# Side-chain replacements in a minibinder against a subtilisin-like protease domain

The target is a fibronectin type-III domain-containing protein of the subtilisin-like protease family, from flowering plants.

Target sequence: MDSSQGHQWQLPMLQELQRYYSPAAIRSAIMTTANALDNTDTALKDQLTGLPATPLDFGAGHVNPNKAMDPRLIYNMGFQDYVDLLCRLGYNKKQMSAVLRRNQWSCNQNPTDLNYPYFITIFPRNTSSVIAETFSRVVTNVGDDTTIYRAIVVVPSGISIKVEPSTLTFTSKYQKQSFVMSIEIDKVAPNTQYGYLKWIDQHEHIVSSPIVAISG

The binder is a 65-residue, three-helix minibinder.

Starting sequence: MTIEDLLKEIEKMAKDEESKIFVKRKTDQIRETASKGLPEKEYLDQVVDNLFKIKVHLLIKKNEQ

This is the structural model for those sequences.
Amino acid sequence: MDSSQGHQWQLPMLQELQRYYSPAAIRSAIMTTANALDNTDTALKDQLTGLPATPLDFGAGHVNPNKAMDPRLIYNMGFQDYVDLLCRLGYNKKQMSAVLRRNQWSCNQNPTDLNYPYFITIFPRNTSSVIAETFSRVVTNVGDDTTIYRAIVVVPSGISIKVEPSTLTFTSKYQKQSFVMSIEIDKVAPNTQYGYLKWIDQHEHIVSSPIVAISG
Amino acid sequence: MTIEDLLKEIEKMAKDEESKIFVKRKTDQIRETASKGLPEKEYLDQVVDNLFKIKVHLLIKKNEQ
Repeated sequence: MDSSQGHQWQLPMLQELQRYYSPAAIRSAIMTTANALDNTDTALKDQLTGLPATPLDFGAGHVNPNKAMDPRLIYNMGFQDYVDLLCRLGYNKKQMSAVLRRNQWSCNQNPTDLNYPYFITIFPRNTSSVIAETFSRVVTNVGDDTTIYRAIVVVPSGISIKVEPSTLTFTSKYQKQSFVMSIEIDKVAPNTQYGYLKWIDQHEHIVSSPIVAISG
Repeated sequence: MTIEDLLKEIEKMAKDEESKIFVKRKTDQIRETASKGLPEKEYLDQVVDNLFKIKVHLLIKKNEQ
């Protein structure tokens, strides 16, 4: 049972991760090292609903503790990143105040620039022919001092992805590198579509991020 | 308004039984997080992540109709 089995090993892993990482870094480590369901019918199902889990529901039964303890790259977030994410969700001032437990903040960041470990685009069904969006990200090296990552994109037909730069080079631990991912979607595509951006180093360490395209 | 007021508004957005169960599970997780007196970054990380997952779930369900 995927959800019940996850509980027995999570506490020691969580305690070890908490020694070294912020909450955002822990979520990034778990999400980017989770095993993907790519070519089998082993898709996880929600125990209560029976529906297949989406890439965003990975956490029970798919967690890879050894890889999560060595995540290689981290999509870190600070307070302002949480504020900007809430702004993207469309809450008004009173709702924001309720969540943040504060009465002052600013929604200053473009939502596509939020440093979240996955990529979600929402496109209108009946507008112009091509939907284009860009995402800016910063990753922090928590692996080896010297490493090189190459971008690999796995997406269904009808989606085009460009990653710039397509190679990230690190010469020290905790060095940060930035990249931009550009997505173009065919407007005739079906409902929700899923893909992945993978950063793979020279020793086959994989940092994987879901790409989700939702017709809105 | 309180966070409980917000969570009740969010629970009303779920129209089908699958969504009601999913959303209720996430809002109950937020209630538990909010009761713990966690440091601000840990609190926000858990609450905002659950709010985001609710939004994505409801958007996916709306598109499947």

The site spans the target's helical residues around Arg27, Tyr82 and Val99, together with neighboring loops and strands, and the binder meets it mainly through helix 3. All structures and binding effects described here, however plausible, are computed rather than measured. Each mutant is compared with the baseline, the best design up to that point.

## Aspartate 49 to threonine

The binder's Asp49, in helix 3, forms a salt bridge with the target's Arg27 and a hydrogen bond with its Tyr116. Predicted binding remains comparable after replacement by threonine, and the baseline stands. Threonine only rests against Arg27, suggesting that those polar bonds contribute little net benefit.

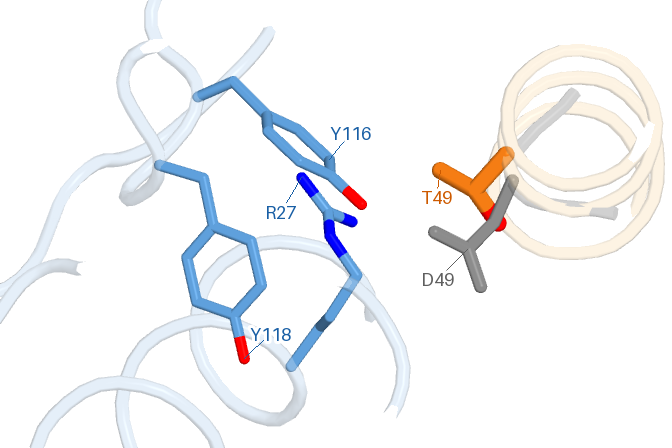
Aspartate 49 to threonine, with the old side chain in gray, the new in orange, and the target's Arg27, Tyr116 and Tyr118 in blue. The close-ups each come from a single predicted structure, whose polar contacts are dashed; the text goes by what most predictions agree on, which may be fewer bonds.

## Glutamate 9 to proline

In helix 1, the binder's Glu9 hydrogen-bonds to the target's Gln95. Proline here is predicted to be neutral for binding and is not kept. It scarcely reaches Gln95, but a new salt bridge between the binder's Asp5 and the target's Lys94 may compensate.

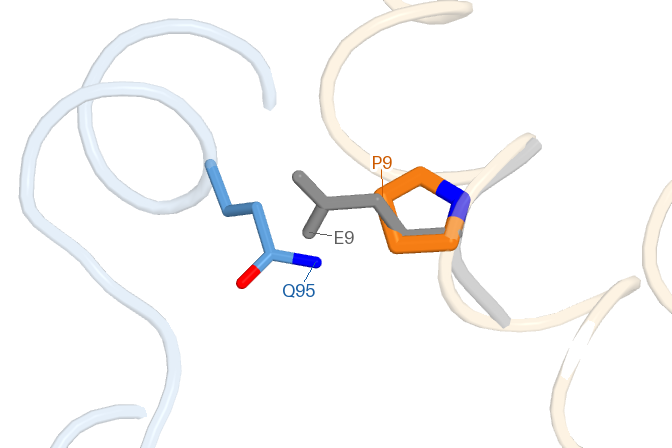
Glutamate 9 to proline near the target's Gln95, with the old binder superimposed on the new pose.

## Asparagine 63 to aspartate

The binder's Asn63, at the end of helix 3, hydrogen-bonds to the backbone of the target's Ser215. Once aspartate is introduced, the modelled interaction is preserved, leaving the baseline unchanged. Asp63 touches Ser215 and makes a backbone hydrogen bond to the target's Arg125, apparently an even exchange.

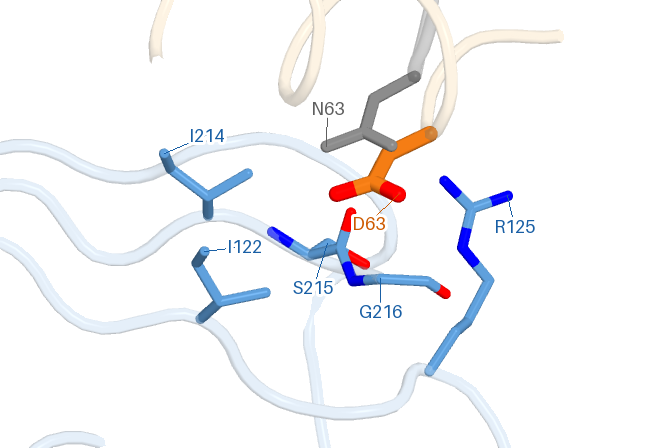
Asparagine 63 to aspartate, with the target's Arg125 and Ser215.

## Tyrosine 43 to arginine

The binder's Tyr43, early in helix 3, hydrogen-bonds to the backbone of the target's Val99 and lies against its Arg101. Arginine is predicted to make the binder superior, and this mutant becomes the baseline. Arg43 keeps both contacts despite the like charge of Arg101. The binder's Glu40 switches its salt bridge from the target's Arg102 to Arg101, perhaps easing the repulsion, though the source of the gain is uncertain.

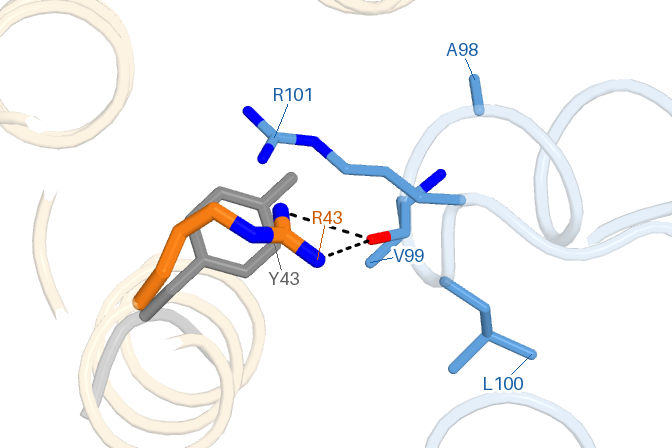
Tyrosine 43 to arginine, with the target's Val99 and Arg101.

## Leucine 51 to isoleucine

Midway along helix 3, the binder's Leu51 contacts the target's Tyr91 and Val99. Given isoleucine, the mutant is expected to surpass the baseline in binding, and it is carried forward. Ile51 retains only Tyr91, which the binder's Leu6 now also touches. These shifts do not clearly explain the gain.

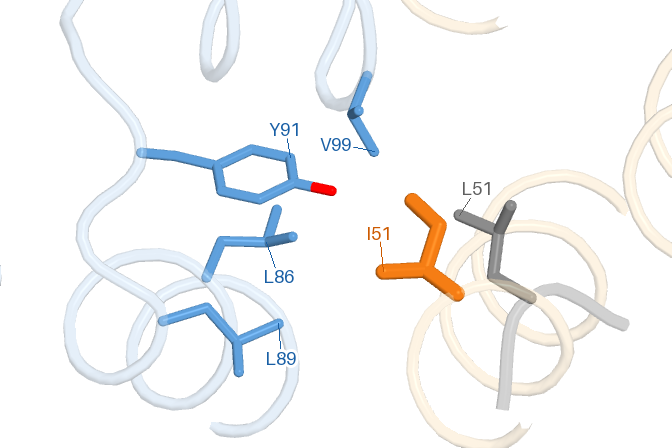
Leucine 51 to isoleucine, with the target's Tyr91 and Val99.

## Phenylalanine 52 to leucine

The binder's Phe52 sits against the target's Leu85, Leu114 and Tyr116. Predicted binding deteriorates after replacement by leucine, so phenylalanine stays. Leu52 reaches only Tyr116, and is probably too small to fill the hydrophobic space occupied by the ring.

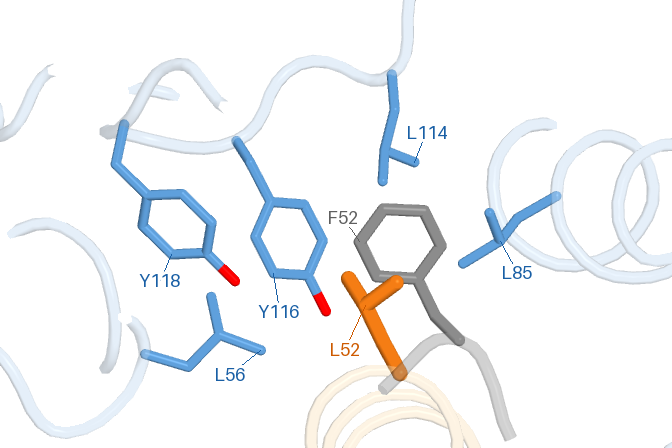
Phenylalanine 52 to leucine, with the target's Leu85, Leu114 and Tyr116.

## Isoleucine 60 to glutamate

Late in helix 3, the binder's Ile60 covers the target's strand residues Ile122 and Ile214. Glutamate is computed to be unfavorable for binding and is discarded. It keeps Ile214 but loses Ile122, and a carboxylate likely pays a desolvation cost on this nonpolar surface.

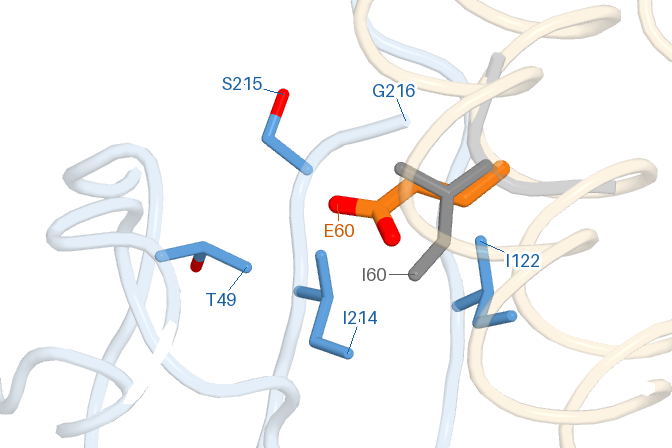
Isoleucine 60 to glutamate, with the target's Ile122 and Ile214.

## Aspartate 49 to isoleucine

In the current baseline, the binder's Asp49 touches and hydrogen-bonds to the target's Tyr116. Once isoleucine takes its place, the predicted interaction is strengthened, giving a new baseline. Ile49 lies against the target's Arg27 and Met77, and the binder's Phe52 gains contact with the target's Leu56. Larger and less polar than threonine, isoleucine may better suit methionine and the aliphatic stem of arginine.

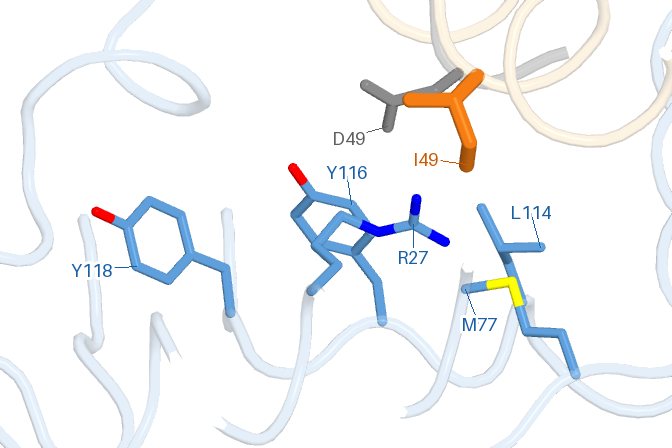
Aspartate 49 to isoleucine, with the target's Arg27, Met77 and Tyr116.

## Leucine 44 to glutamine

The binder's Leu44 nestles among the target's Phe79, Tyr82, Val99 and Leu100. Glutamine is predicted to make an inferior binder, and leucine is retained. Gln44 keeps the aromatic neighbors and hydrogen-bonds to the Leu100 backbone, which apparently cannot repay the lost packing against Val99 and Leu100.

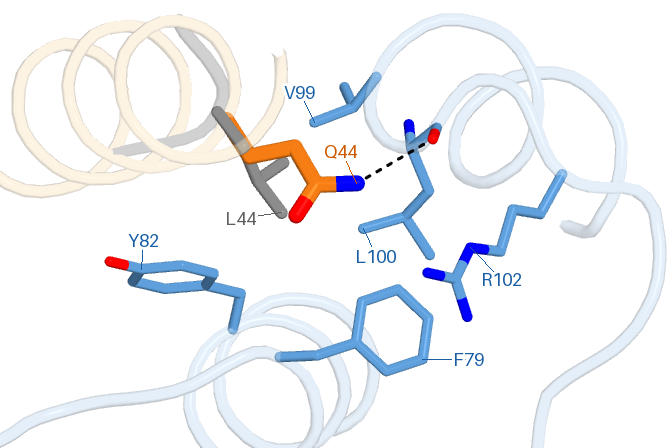
Leucine 44 to glutamine, with the target's Phe79, Tyr82, Val99 and Leu100.

## Arginine 43 to glutamate

The binder's Arg43 bonds to the target's Val99 backbone, close to its positively charged Arg101. Given glutamate, the mutant is expected to fall short of the baseline in binding and is set aside. Glu43 pairs with Arg101, but the backbone bond disappears, as does the salt bridge from the binder's Glu40. The new ion pair thus seems merely to displace an existing one, at the price of a hydrogen bond.

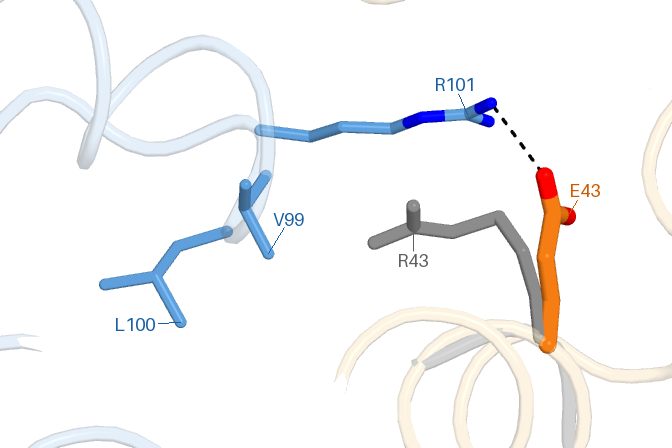
Arginine 43 to glutamate, with the target's Val99 and Arg101.

## Aspartate 45 to tyrosine

The binder's Asp45 touches the target's Pro23, forms a salt bridge with its Arg27 and hydrogen-bonds to its Tyr82. Modelled binding remains comparable with tyrosine, and the baseline holds. The ring spreads over these residues and the target's Ala24, while the binder's Glu42 takes over the Arg27 bridge, plausibly offsetting the lost bonds.

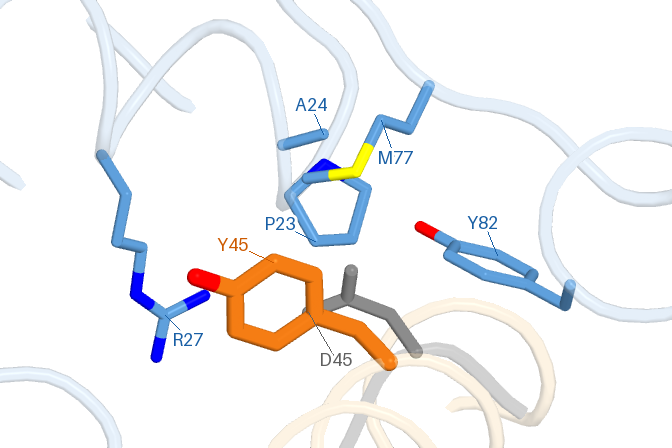
Aspartate 45 to tyrosine, with the target's Pro23, Ala24, Arg27 and Tyr82.

## Arginine 43 to tyrosine

This replacement restores the starting residue where the binder's Arg43 meets the target's Val99 backbone and Arg101. It is predicted to be neutral for binding, so arginine stays. Tyrosine keeps both contacts, and the binder's Glu40 returns to the target's Arg102. Arginine's earlier advantage is therefore uncertain or dependent on context; the backbone bond, which glutamate lacks, may matter more than charge.

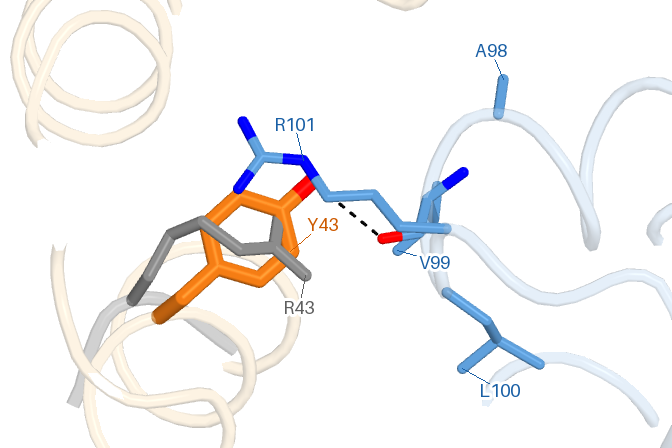
Arginine 43 to tyrosine, with the target's Val99 and Arg101.

## Glutamate 40 to arginine

At the start of helix 3, the binder's Glu40 pairs with the target's Arg101. Once arginine replaces it, the predicted interaction is severely undermined, and the mutant is dropped. Arg40 finds no stable partner, and the binder's Arg43 loses its bond to the target's Val99 backbone. Repulsion among the crowded arginines is the likely cause.

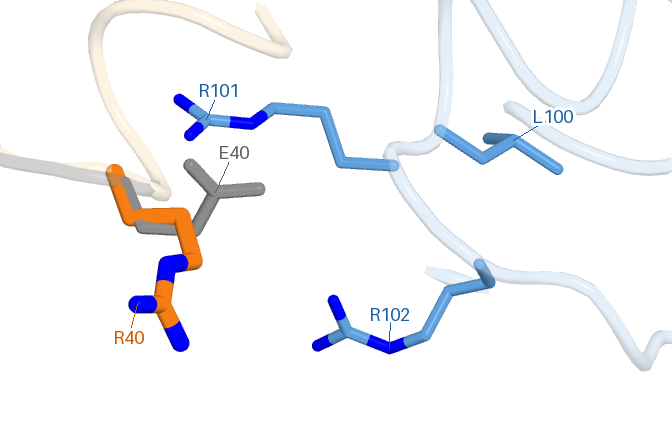
Glutamate 40 to arginine, with the target's Arg101 and Arg102.

## Glutamate 42 to leucine

The binder's Glu42 leans on the target's Pro23. In predicted binding, leucine leaves the binder on par with the baseline, and it is not adopted. It makes the same contact, which seemingly requires no charge.

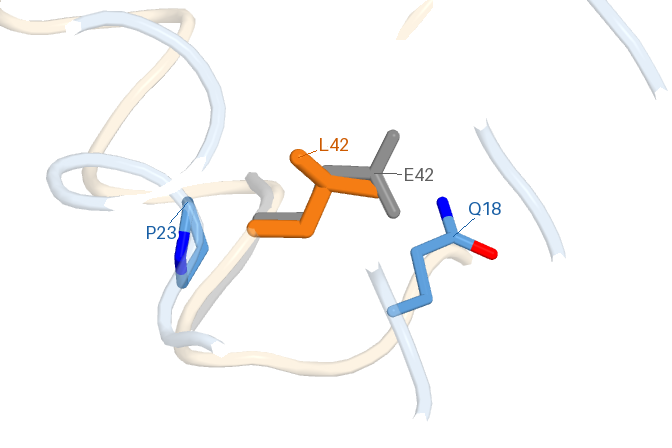
Glutamate 42 to leucine, with the target's Gln18 and Pro23.

## Isoleucine 3 to leucine

The binder's Ile3, in helix 1, touches the target's Val99. Given leucine, the mutant is expected to equal the baseline in binding, so isoleucine remains. Leu3 only grazes the target's Ala98, implying that the original contact is peripheral.

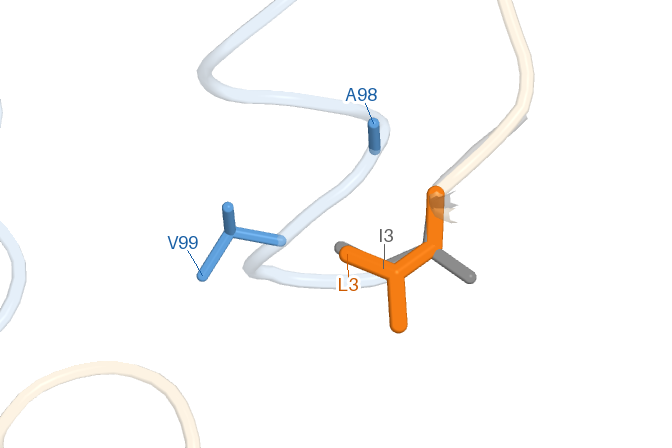
Isoleucine 3 to leucine, with the target's Ala98 and Val99.

## Lysine 53 to tyrosine

The binder's Lys53 contacts the target's Thr54 and Leu56 and forms a salt bridge with its Asp57. Computed binding stays comparable with tyrosine, and the baseline is unchanged. Tyr53 instead touches and hydrogen-bonds to the target's Tyr116, perhaps balancing the losses.

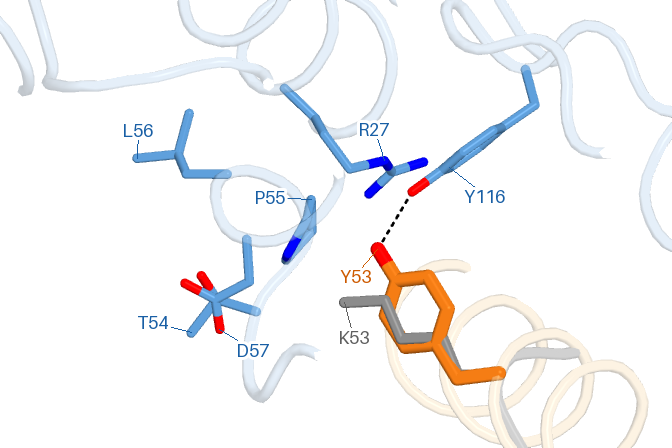
Lysine 53 to tyrosine, with the target's Thr54, Leu56, Asp57 and Tyr116.

## Leucine 6 to phenylalanine

In helix 1, the binder's Leu6 rests on the target's Tyr91 and Gln95. Phenylalanine is predicted to be neutral for binding and is not carried forward. The ring also reaches the target's Val99, but this extra coverage appears to add little.

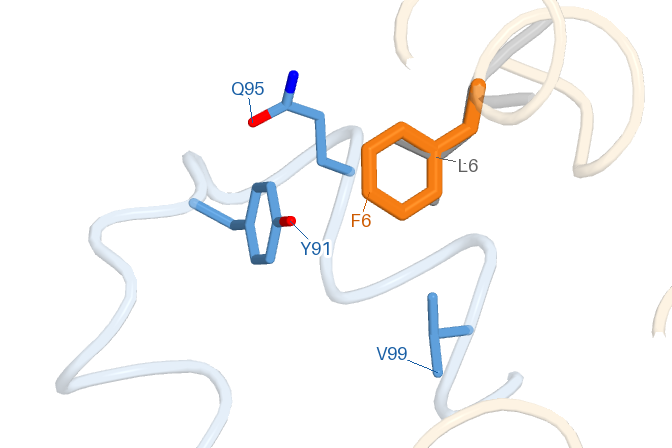
Leucine 6 to phenylalanine, with the target's Tyr91, Gln95 and Val99.

## Glutamate 42 to aspartate

The binder's Glu42 again starts against the target's Pro23. Once it is shortened to aspartate, the predicted interaction is preserved, and the baseline is retained. Asp42 still touches Pro23, so this position seems tolerant of length as well as charge.

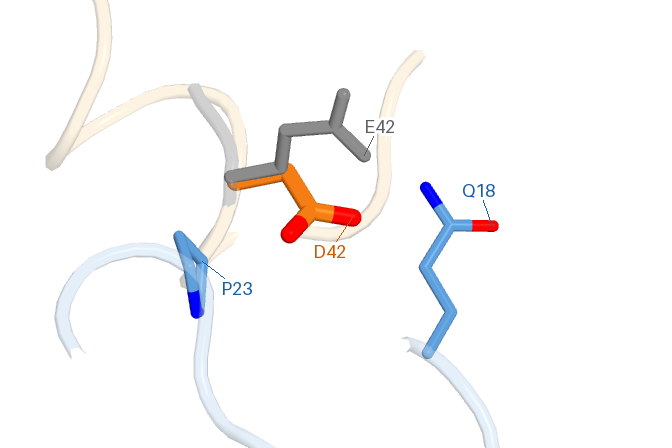
Glutamate 42 to aspartate, with the target's Gln18 and Pro23.

## The final design and what the target favors

The best design combines tyrosine 43 to arginine, leucine 51 to isoleucine and aspartate 49 to isoleucine. It is predicted to bind far better than the starting design, with a confidently modelled interface.

Final sequence: MTIEDLLKEIEKMAKDEESKIFVKRKTDQIRETASKGLPEKERLDQVVINIFKIKVHLLIKKNEQ

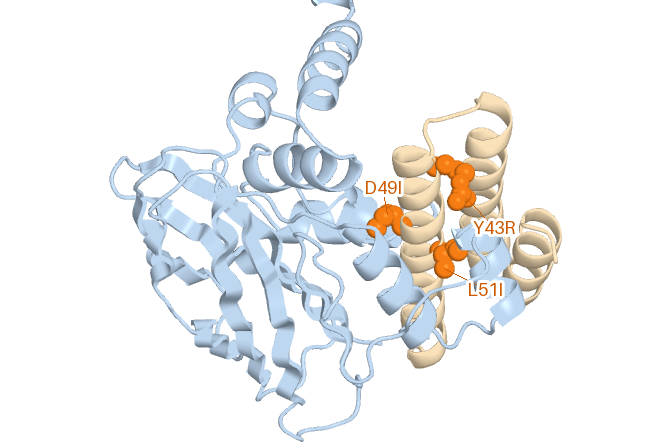
The final complex, with the target in pale blue, the binder in pale orange and the side chains that differ from the start as orange spheres.

The predictions favor a hydrophobic face on the binder's helix 3: leucine at position 44 among the target's Phe79, Tyr82, Val99 and Leu100; phenylalanine at 52 against its Leu85, Leu114 and Tyr116; and isoleucines at 49 near its Met77, at 51 on its Tyr91 and at 60 over its Ile122 and Ile214. They also favor an acidic residue at binder position 40, facing the target's Arg101, and a hydrogen-bond donor at 43, arginine or tyrosine, that reaches the target's Val99 backbone.

Binder positions 3, 6, 9, 42, 45, 53 and 63 tolerate the replacements tested. The changes to avoid, by these predictions, are polar side chains at 44 or 60, a smaller one at 52, glutamate at 43 and, above all, a positive charge at 40.